User: A tryptophan juts from a helix of my target, a bacteriocin-protection protein from Bacteroidota. How does a minibinder fare against the surface around it as its residues are swapped?

Target: MEEGGMQTAGLQAIARAKAEGLWDFMEDVDNLVIPEDLAQALAGNQEARLFFEGINASSKRFVLRWIKLAKTAETRQSRIEKIVALSAEGKKLPGS

Starting binder: DKREELRDLVEFAREISELIAFGAALKKYDLKRAKRLFQEHIDLVASIREEAEDDDDDEFDEDLNAADKIASAGYKAVFKQ

Predicted starting complex, target first:
Amino acid sequence: MEEGGMQTAGLQAIARAKAEGLWDFMEDVDNLVIPEDLAQALAGNQEARLFFEGINASSKRFVLRWIKLAKTAETRQSRIEKIVALSAEGKKLPGS
Amino acid sequence: DKREELRDLVEFAREISELIAFGAALKKYDLKRAKRLFQEHIDLVASIREEAEDDDDDEFDEDLNAADKIASAGYKAVFKQ
Repeated sequence: MEEGGMQTAGLQAIARAKAEGLWDFMEDVDNLVIPEDLAQALAGNQEARLFFEGINASSKRFVLRWIKLAKTAETRQSRIEKIVALSAEGKKLPGS
Repeated sequence: DKREELRDLVEFAREISELIAFGAALKKYDLKRAKRLFQEHIDLVASIREEAEDDDDDEFDEDLNAADKIASAGYKAVFKQ
């Protein structure tokens, strides 16, 4: 992908494909769709579930995006566990 | 560990800034989504700095400044198109 004039067009096509995937990938977050693994974790702790369901849309979207952007299953699970723990204490993720 | 949580949030801020830049660069954006991402970035960075300032800690400043530049440039590009 580093050859002359075709290289620039090829790099932009790759960047565009990534950006399009990331933008489409975020639609469920924007629509506040709770993924099944988070829903199951919240179902196991009623106080956490009630708190999370009660926070406003922008705070929910922030948390959902954070979980969605995790690059590994281990990181994703760790982020879910942190949200459940914070929600059980009546606390939001910083910045949300 | 508070510092590990802050490092994770700094990475999150960088990821948001890249989403803004990619959407703007390809002229494929939902204006509502771009505004949401920029607001989330701004709020997140402010929260990280507030937590670090309470401990008189500037460990994250370089990374946060870089992410701010990327997000701001991408956001401006959205509105200049």

Advisor: Every structure and binding verdict here comes from computation, with no experiment behind it. Each round alters the binder and is compared with the running best, initially your starting sequence.

User: The first round pairs Glu15→Tyr with Leu26→Ala. Glu15, in the binder's first helix, lies against target Leu69, and loop residue Leu26 against target Arg16 and Ala19. What happens?

Advisor: Predicted affinity falls sharply, and no reliable binding arrangement emerges. Tyrosine may crowd Leu69, though the swaps aren't tested separately.

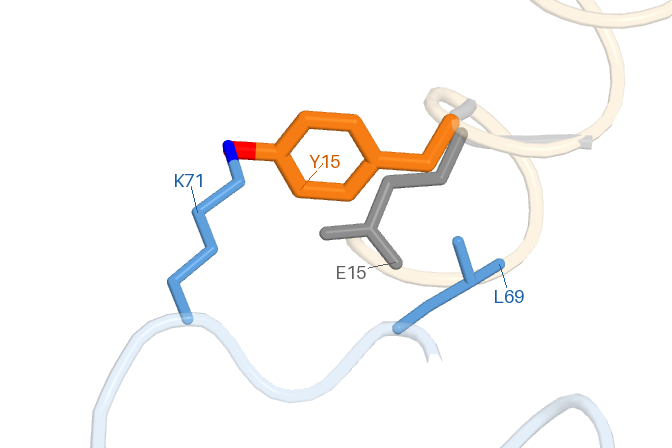
Glu15→Tyr is overlaid on the earlier pose near Leu69 and Lys71, with the old side chain gray, the new orange and target residues blue. Only one of the repeated predictions is pictured each time, with dashes for its possible hydrogen bonds; only those that persist from model to model count as bonds in the text.

User: What about Glu15→Ser with Leu44→His? Leu44, in the second helix, rests on target Phe62.

Advisor: Predicted affinity rises, making this the running best. Ser15 only grazes Leu69. His44 keeps Phe62, reaches target Ser96, and hydrogen-bonds to target Ser58 and the Gly95 backbone. A polar ring plausibly suits this partly polar patch, but either swap could contribute.

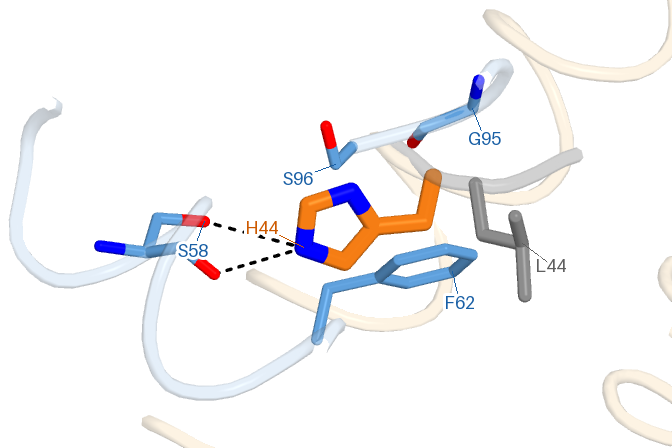
Leu44→His is shown with target Ser58, Phe62, Gly95 and Ser96.

User: And Arg33→Tyr with Leu37→Ile? Arg33 lies along target Trp23 and Glu27, hydrogen-bonds to Trp23's backbone and forms a salt bridge with target Asp30. Leu37 touches Trp23 and target Arg65.

Advisor: The binder shifts as predicted affinity falls steeply. Tyr33 touches Asp30 without a salt bridge, and Ile37 merely brushes Asp30 and Arg65. Both lose Trp23, which probably removes an anchor.

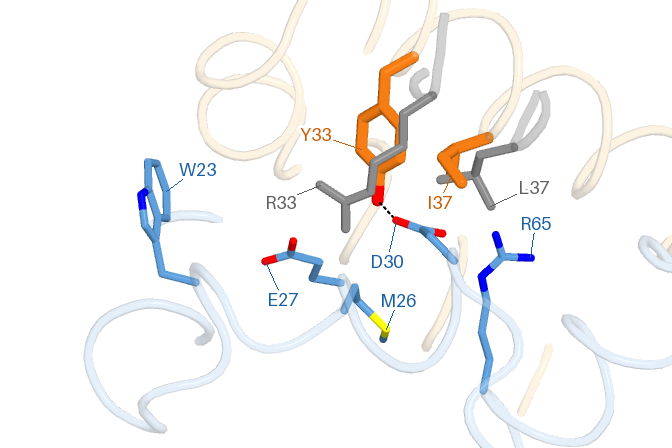
Arg33→Tyr and Leu37→Ile appear with target Trp23, Asp30 and Arg65.

User: Glu18, in the first helix, has no lasting target contact. What does Glu18→Phe do?

Advisor: It causes a large fall in predicted affinity and leaves the placement uncertain. The contacts don't explain why, though exposed hydrophobic rings can be costly.

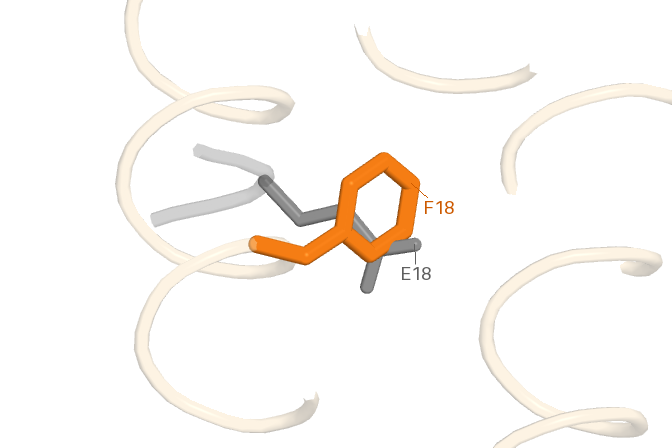
Glu18→Phe is shown with no target residue close enough to draw.

User: How about Lys2→Asn, where the lysine just skims target Pro94?

Advisor: Predicted affinity falls a long way. Asn2 has no stable partner, and distant contacts with target Trp23, Ala19 and Glu27 are lost. So peripheral a position offers no clear explanation.

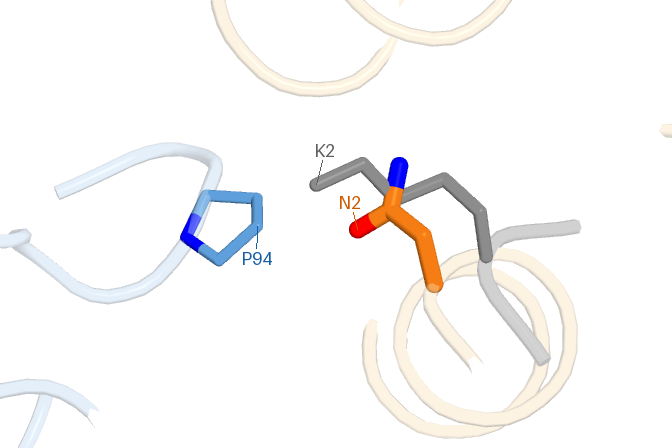
Lys2→Asn is shown near target Pro94.

User: Ser15 only grazes target Leu69. What comes of Ser15→Arg?

Advisor: A steep fall in predicted affinity, with no dependable pose. Given the tyrosine variant too, bulk may fit poorly here, and nearby target Lys71 could repel arginine.

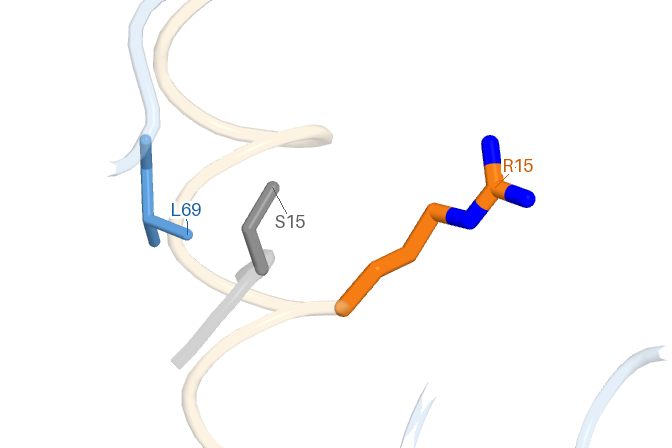
Ser15→Arg is overlaid on the earlier pose beside target Leu69.

User: Next is Phe12→Leu with Glu40→Asp. Phe12 nestles among target Phe62, Arg65, Trp66 and Leu69. Glu40 touches target Ser58 and forms salt bridges with target Arg61 and Arg65.

Advisor: Predicted affinity falls heavily, and the complex is no longer modelled with confidence. Leucine may underfill the aromatic patch, or aspartate may be too short for the arginines.

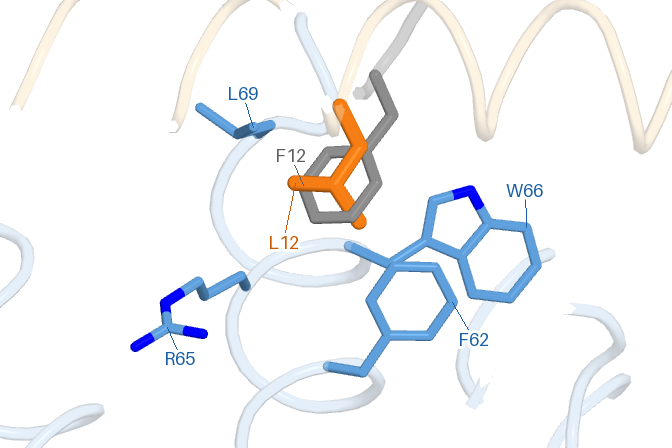
Phe12→Leu is shown among target Phe62, Arg65, Trp66 and Leu69.

User: And Glu40→Ala with Lys28→Arg, in the loop where Lys28 touches target Glu20?

Advisor: Here predicted affinity falls sharply, without a trustworthy pose. Arginine preserves the loop's charge while alanine cannot form salt bridges, so position 40 is the likelier, unproven cause.

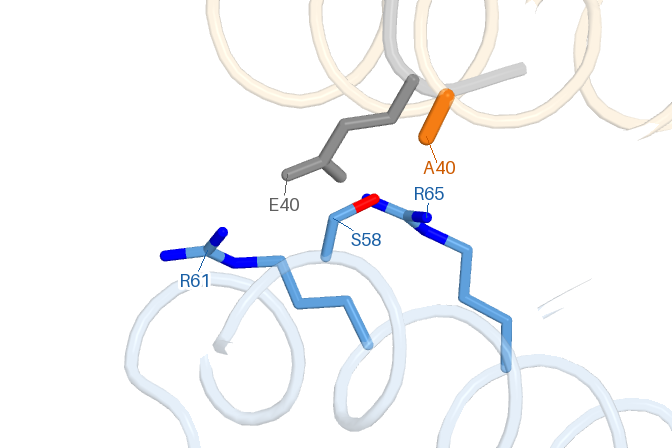
Glu40→Ala is overlaid on the earlier pose near target Ser58, Arg61 and Arg65.

User: What of Leu9→Gly with Leu19→Val, both in the first helix? Leu9 meets target Phe62, Trp66, Leu93 and Pro94; Leu19 meets target Leu22, Trp23 and Met26.

Advisor: The fall in predicted affinity is large, and the binder finds no convincing position. Both swaps shrink hydrophobic side chains and favor helices less, so packing and fold may both suffer.

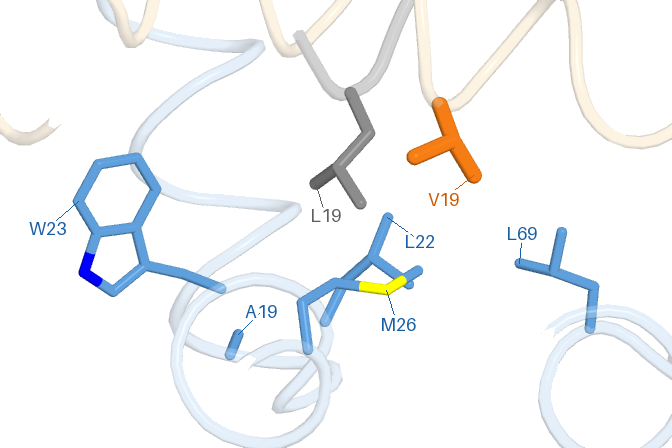
Leu19→Val is shown near target Leu22, Trp23, Met26 and Leu69.

User: Further along that helix, Phe22 covers target Ala15 and Ala19. What does Phe22→Leu give?

Advisor: A rise in predicted affinity and a new running best. Binder Leu22 keeps the Ala19 contact. Perhaps a smaller hydrophobic group sits more comfortably on this shallow surface.

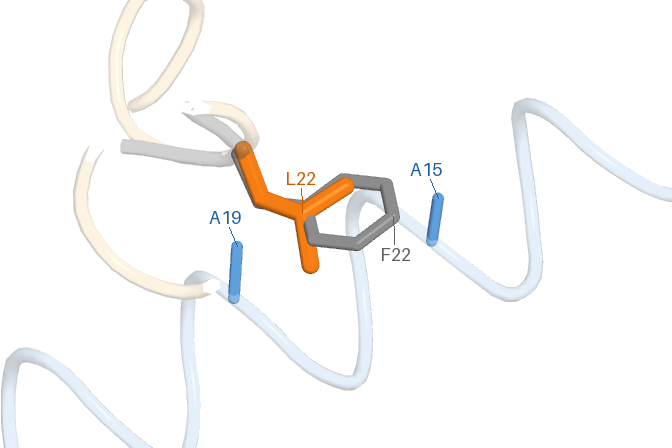
Phe22→Leu is shown with target Ala15 and Ala19.

User: And Lys27→His, a loop position with no persistent target contact?

Advisor: Predicted affinity falls markedly. His27 has no steady partner either, but binder Leu19 loses target Trp23 and binder Leu22 loses target Ala19, suggesting an indirect effect.

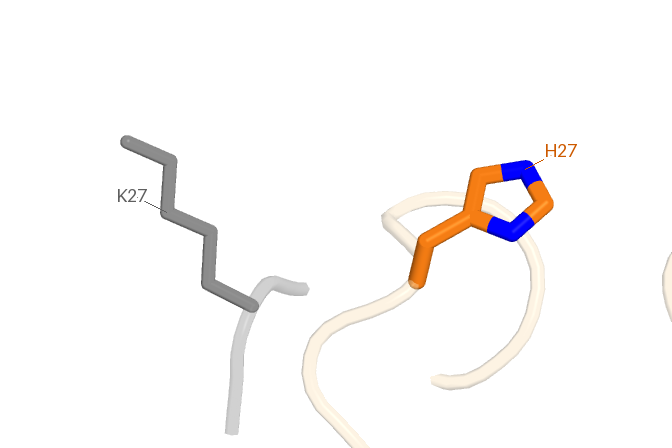
Lys27→His is shown with no target residue within drawing range.

User: Ala34 and Leu37 in the second helix both touch target Trp23, and Leu37 also meets Arg65. How do Ala34→Tyr and Leu37→Tyr fare?

Advisor: Predicted affinity falls far, and no credible pose remains. The space beside Trp23 is probably too tight for the added rings.

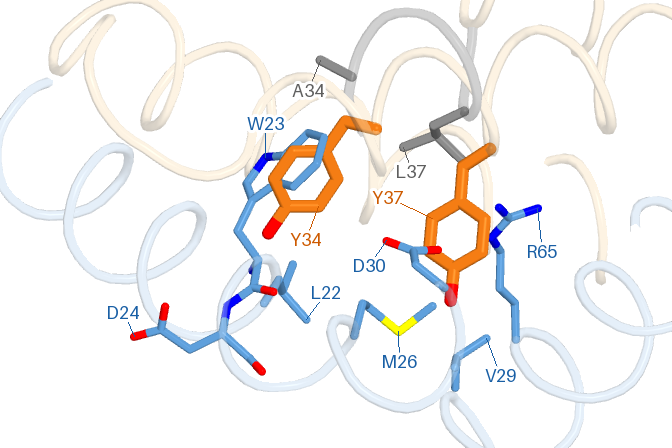
Ala34→Tyr and Leu37→Tyr are overlaid on the earlier pose near target Trp23, Met26, Asp30 and Arg65.

User: What about Leu37→Trp with Glu40→Lys, at the residues facing target Trp23, Arg61 and Arg65?

Advisor: They bring a large fall in predicted affinity and an unresolved placement. Tryptophan may be too bulky, while lysine would put positive charge against the arginines.

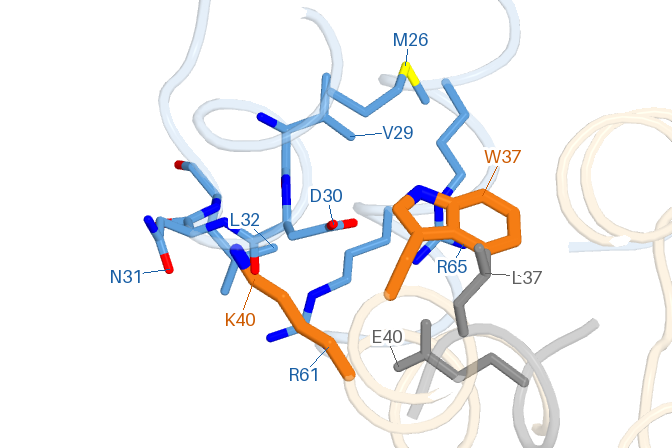
Leu37→Trp and Glu40→Lys are overlaid on the earlier pose near target Met26, Asp30, Arg61 and Arg65.

User: Ser47, in the second helix, rests against target Gly95. What does Ser47→Gly change?

Advisor: Predicted affinity falls substantially. Gly47 hardly reaches Gly95, and binder Leu9 loses target Phe62, although binder Glu5 gains contact with target Lys82. Glycine may leave a gap or loosen the helix.

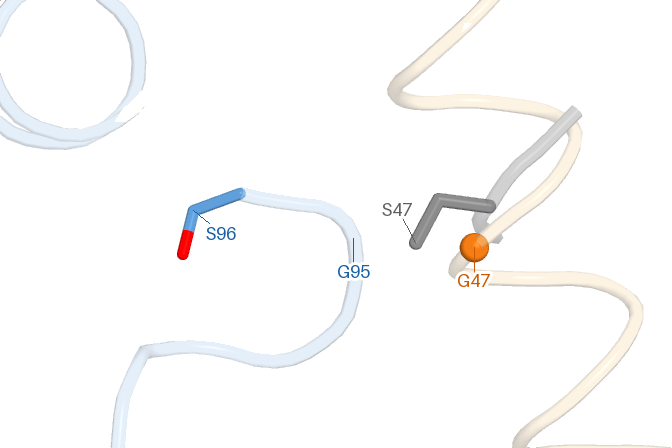
Ser47→Gly is shown beside target Gly95 and Ser96.

User: And Leu26→Gly with Glu51→Tyr? Leu26 now touches target Ala19, and Glu51, in the second helix, touches target Pro94.

Advisor: Predicted affinity rises, and the pair joins the running best. Gly26 scarcely meets Ala19, while Tyr51 lies on Pro94. Binder Leu19 trades target Trp23 for Leu69, and binder Leu9 loses target Trp66. Aromatic rings pack well on proline and glycine may relax the loop, but the credit can't be divided.

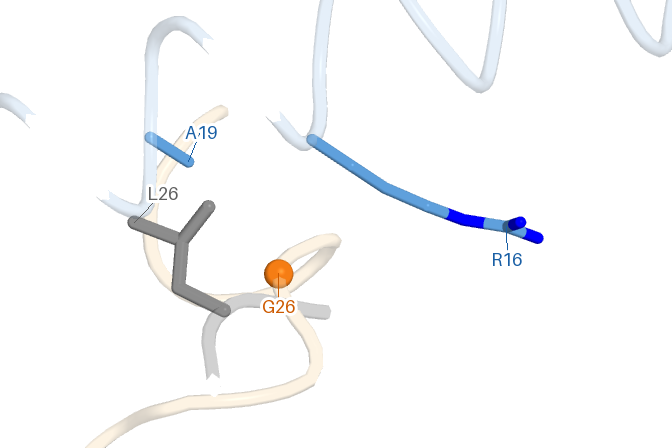
Leu26→Gly is shown near target Arg16 and Ala19.

User: On this background, what about Glu18→Phe with Lys27→His? Neither original residue holds a target contact.

Advisor: Predicted affinity falls sharply, and the pose becomes unreliable. Phe18 did the same alone earlier, making it a suspect.

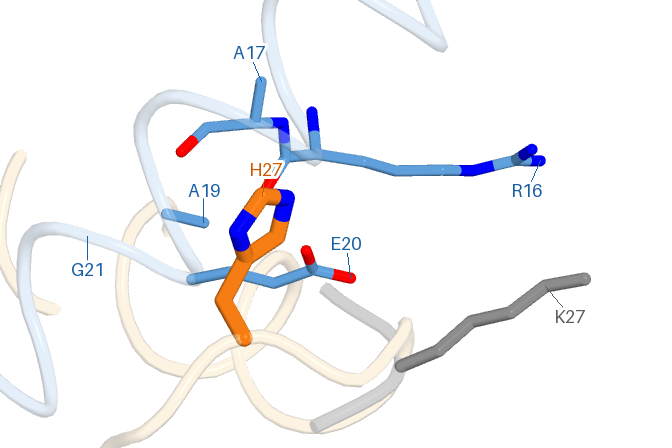
Lys27→His is overlaid on the earlier pose near target Arg16, Ala19 and Glu20.

User: And Lys27→His by itself, replacing that same unengaged lysine?

Advisor: Predicted affinity is essentially unchanged, so the running best keeps lysine. His27 still lacks a steady partner, and binder Leu19 loses target Leu69. This points to Phe18 in the previous round and shows that His27's effect depends on background, perhaps on neighboring Gly26.

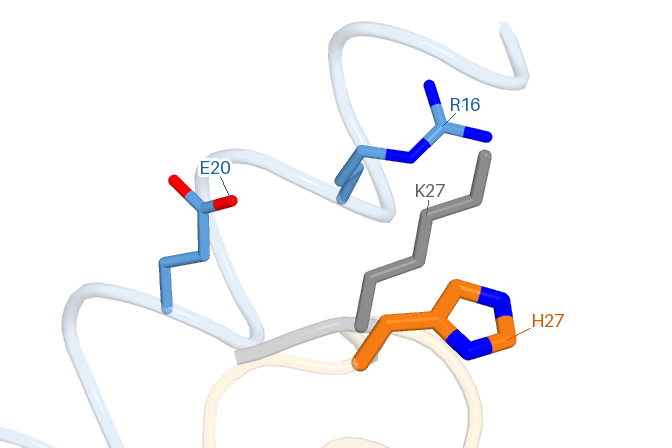
Lys27→His is shown near target Arg16 and Glu20.

User: Which design is best overall?

Advisor: The one carrying Glu15→Ser, Phe22→Leu, Leu26→Gly, Leu44→His and Glu51→Tyr. Its predicted affinity is far above the start's, and its interface is confidently modelled.

Final binder: DKREELRDLVEFARSISELIALGAAGKKYDLKRAKRLFQEHIDHVASIREYAEDDDDDEFDEDLNAADKIASAGYKAVFKQ

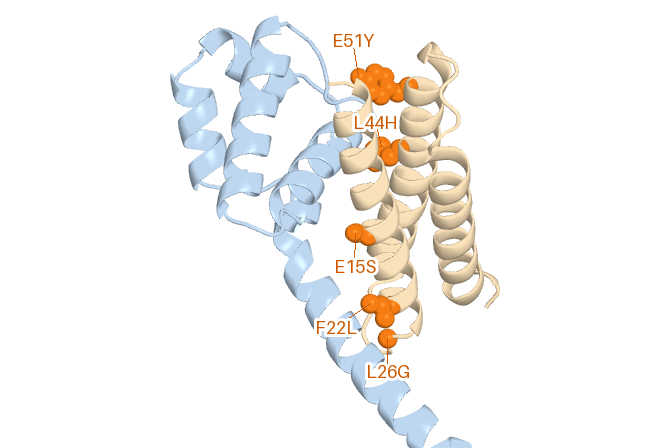
The final complex shows the target in pale blue, the binder in pale orange and the changed side chains as orange spheres.

User: So what does this target want?

Advisor: The predictions favor a hydrophobic center with matched charges around it. Binder Leu9 and Phe12 cover the patch around target Phe62, with Leu19 nearby on target Leu22 and Leu69. Target Trp23 is held by small Ala34, medium-sized Leu37 and Arg33, which also pairs with target Asp30. Position 40 appears to need glutamate for target Arg61 and Arg65, though it was never changed alone. Binder Glu5, Asp8 and Glu11 pair with target Lys82, Arg79 and Lys71, respectively.

At the edges, the predictions favor a hydrogen-bonding histidine at 44, serine at 47 and leucine at 22. Ser15, Gly26 and Tyr51 also belong to the best design, though, like His44, they arrived in paired swaps. The predictions argue against bulk at 15, 34 and 37, smaller side chains in the hydrophobic center, glycine at 47, and casual changes to Lys2 or Glu18, which matter despite having little target contact.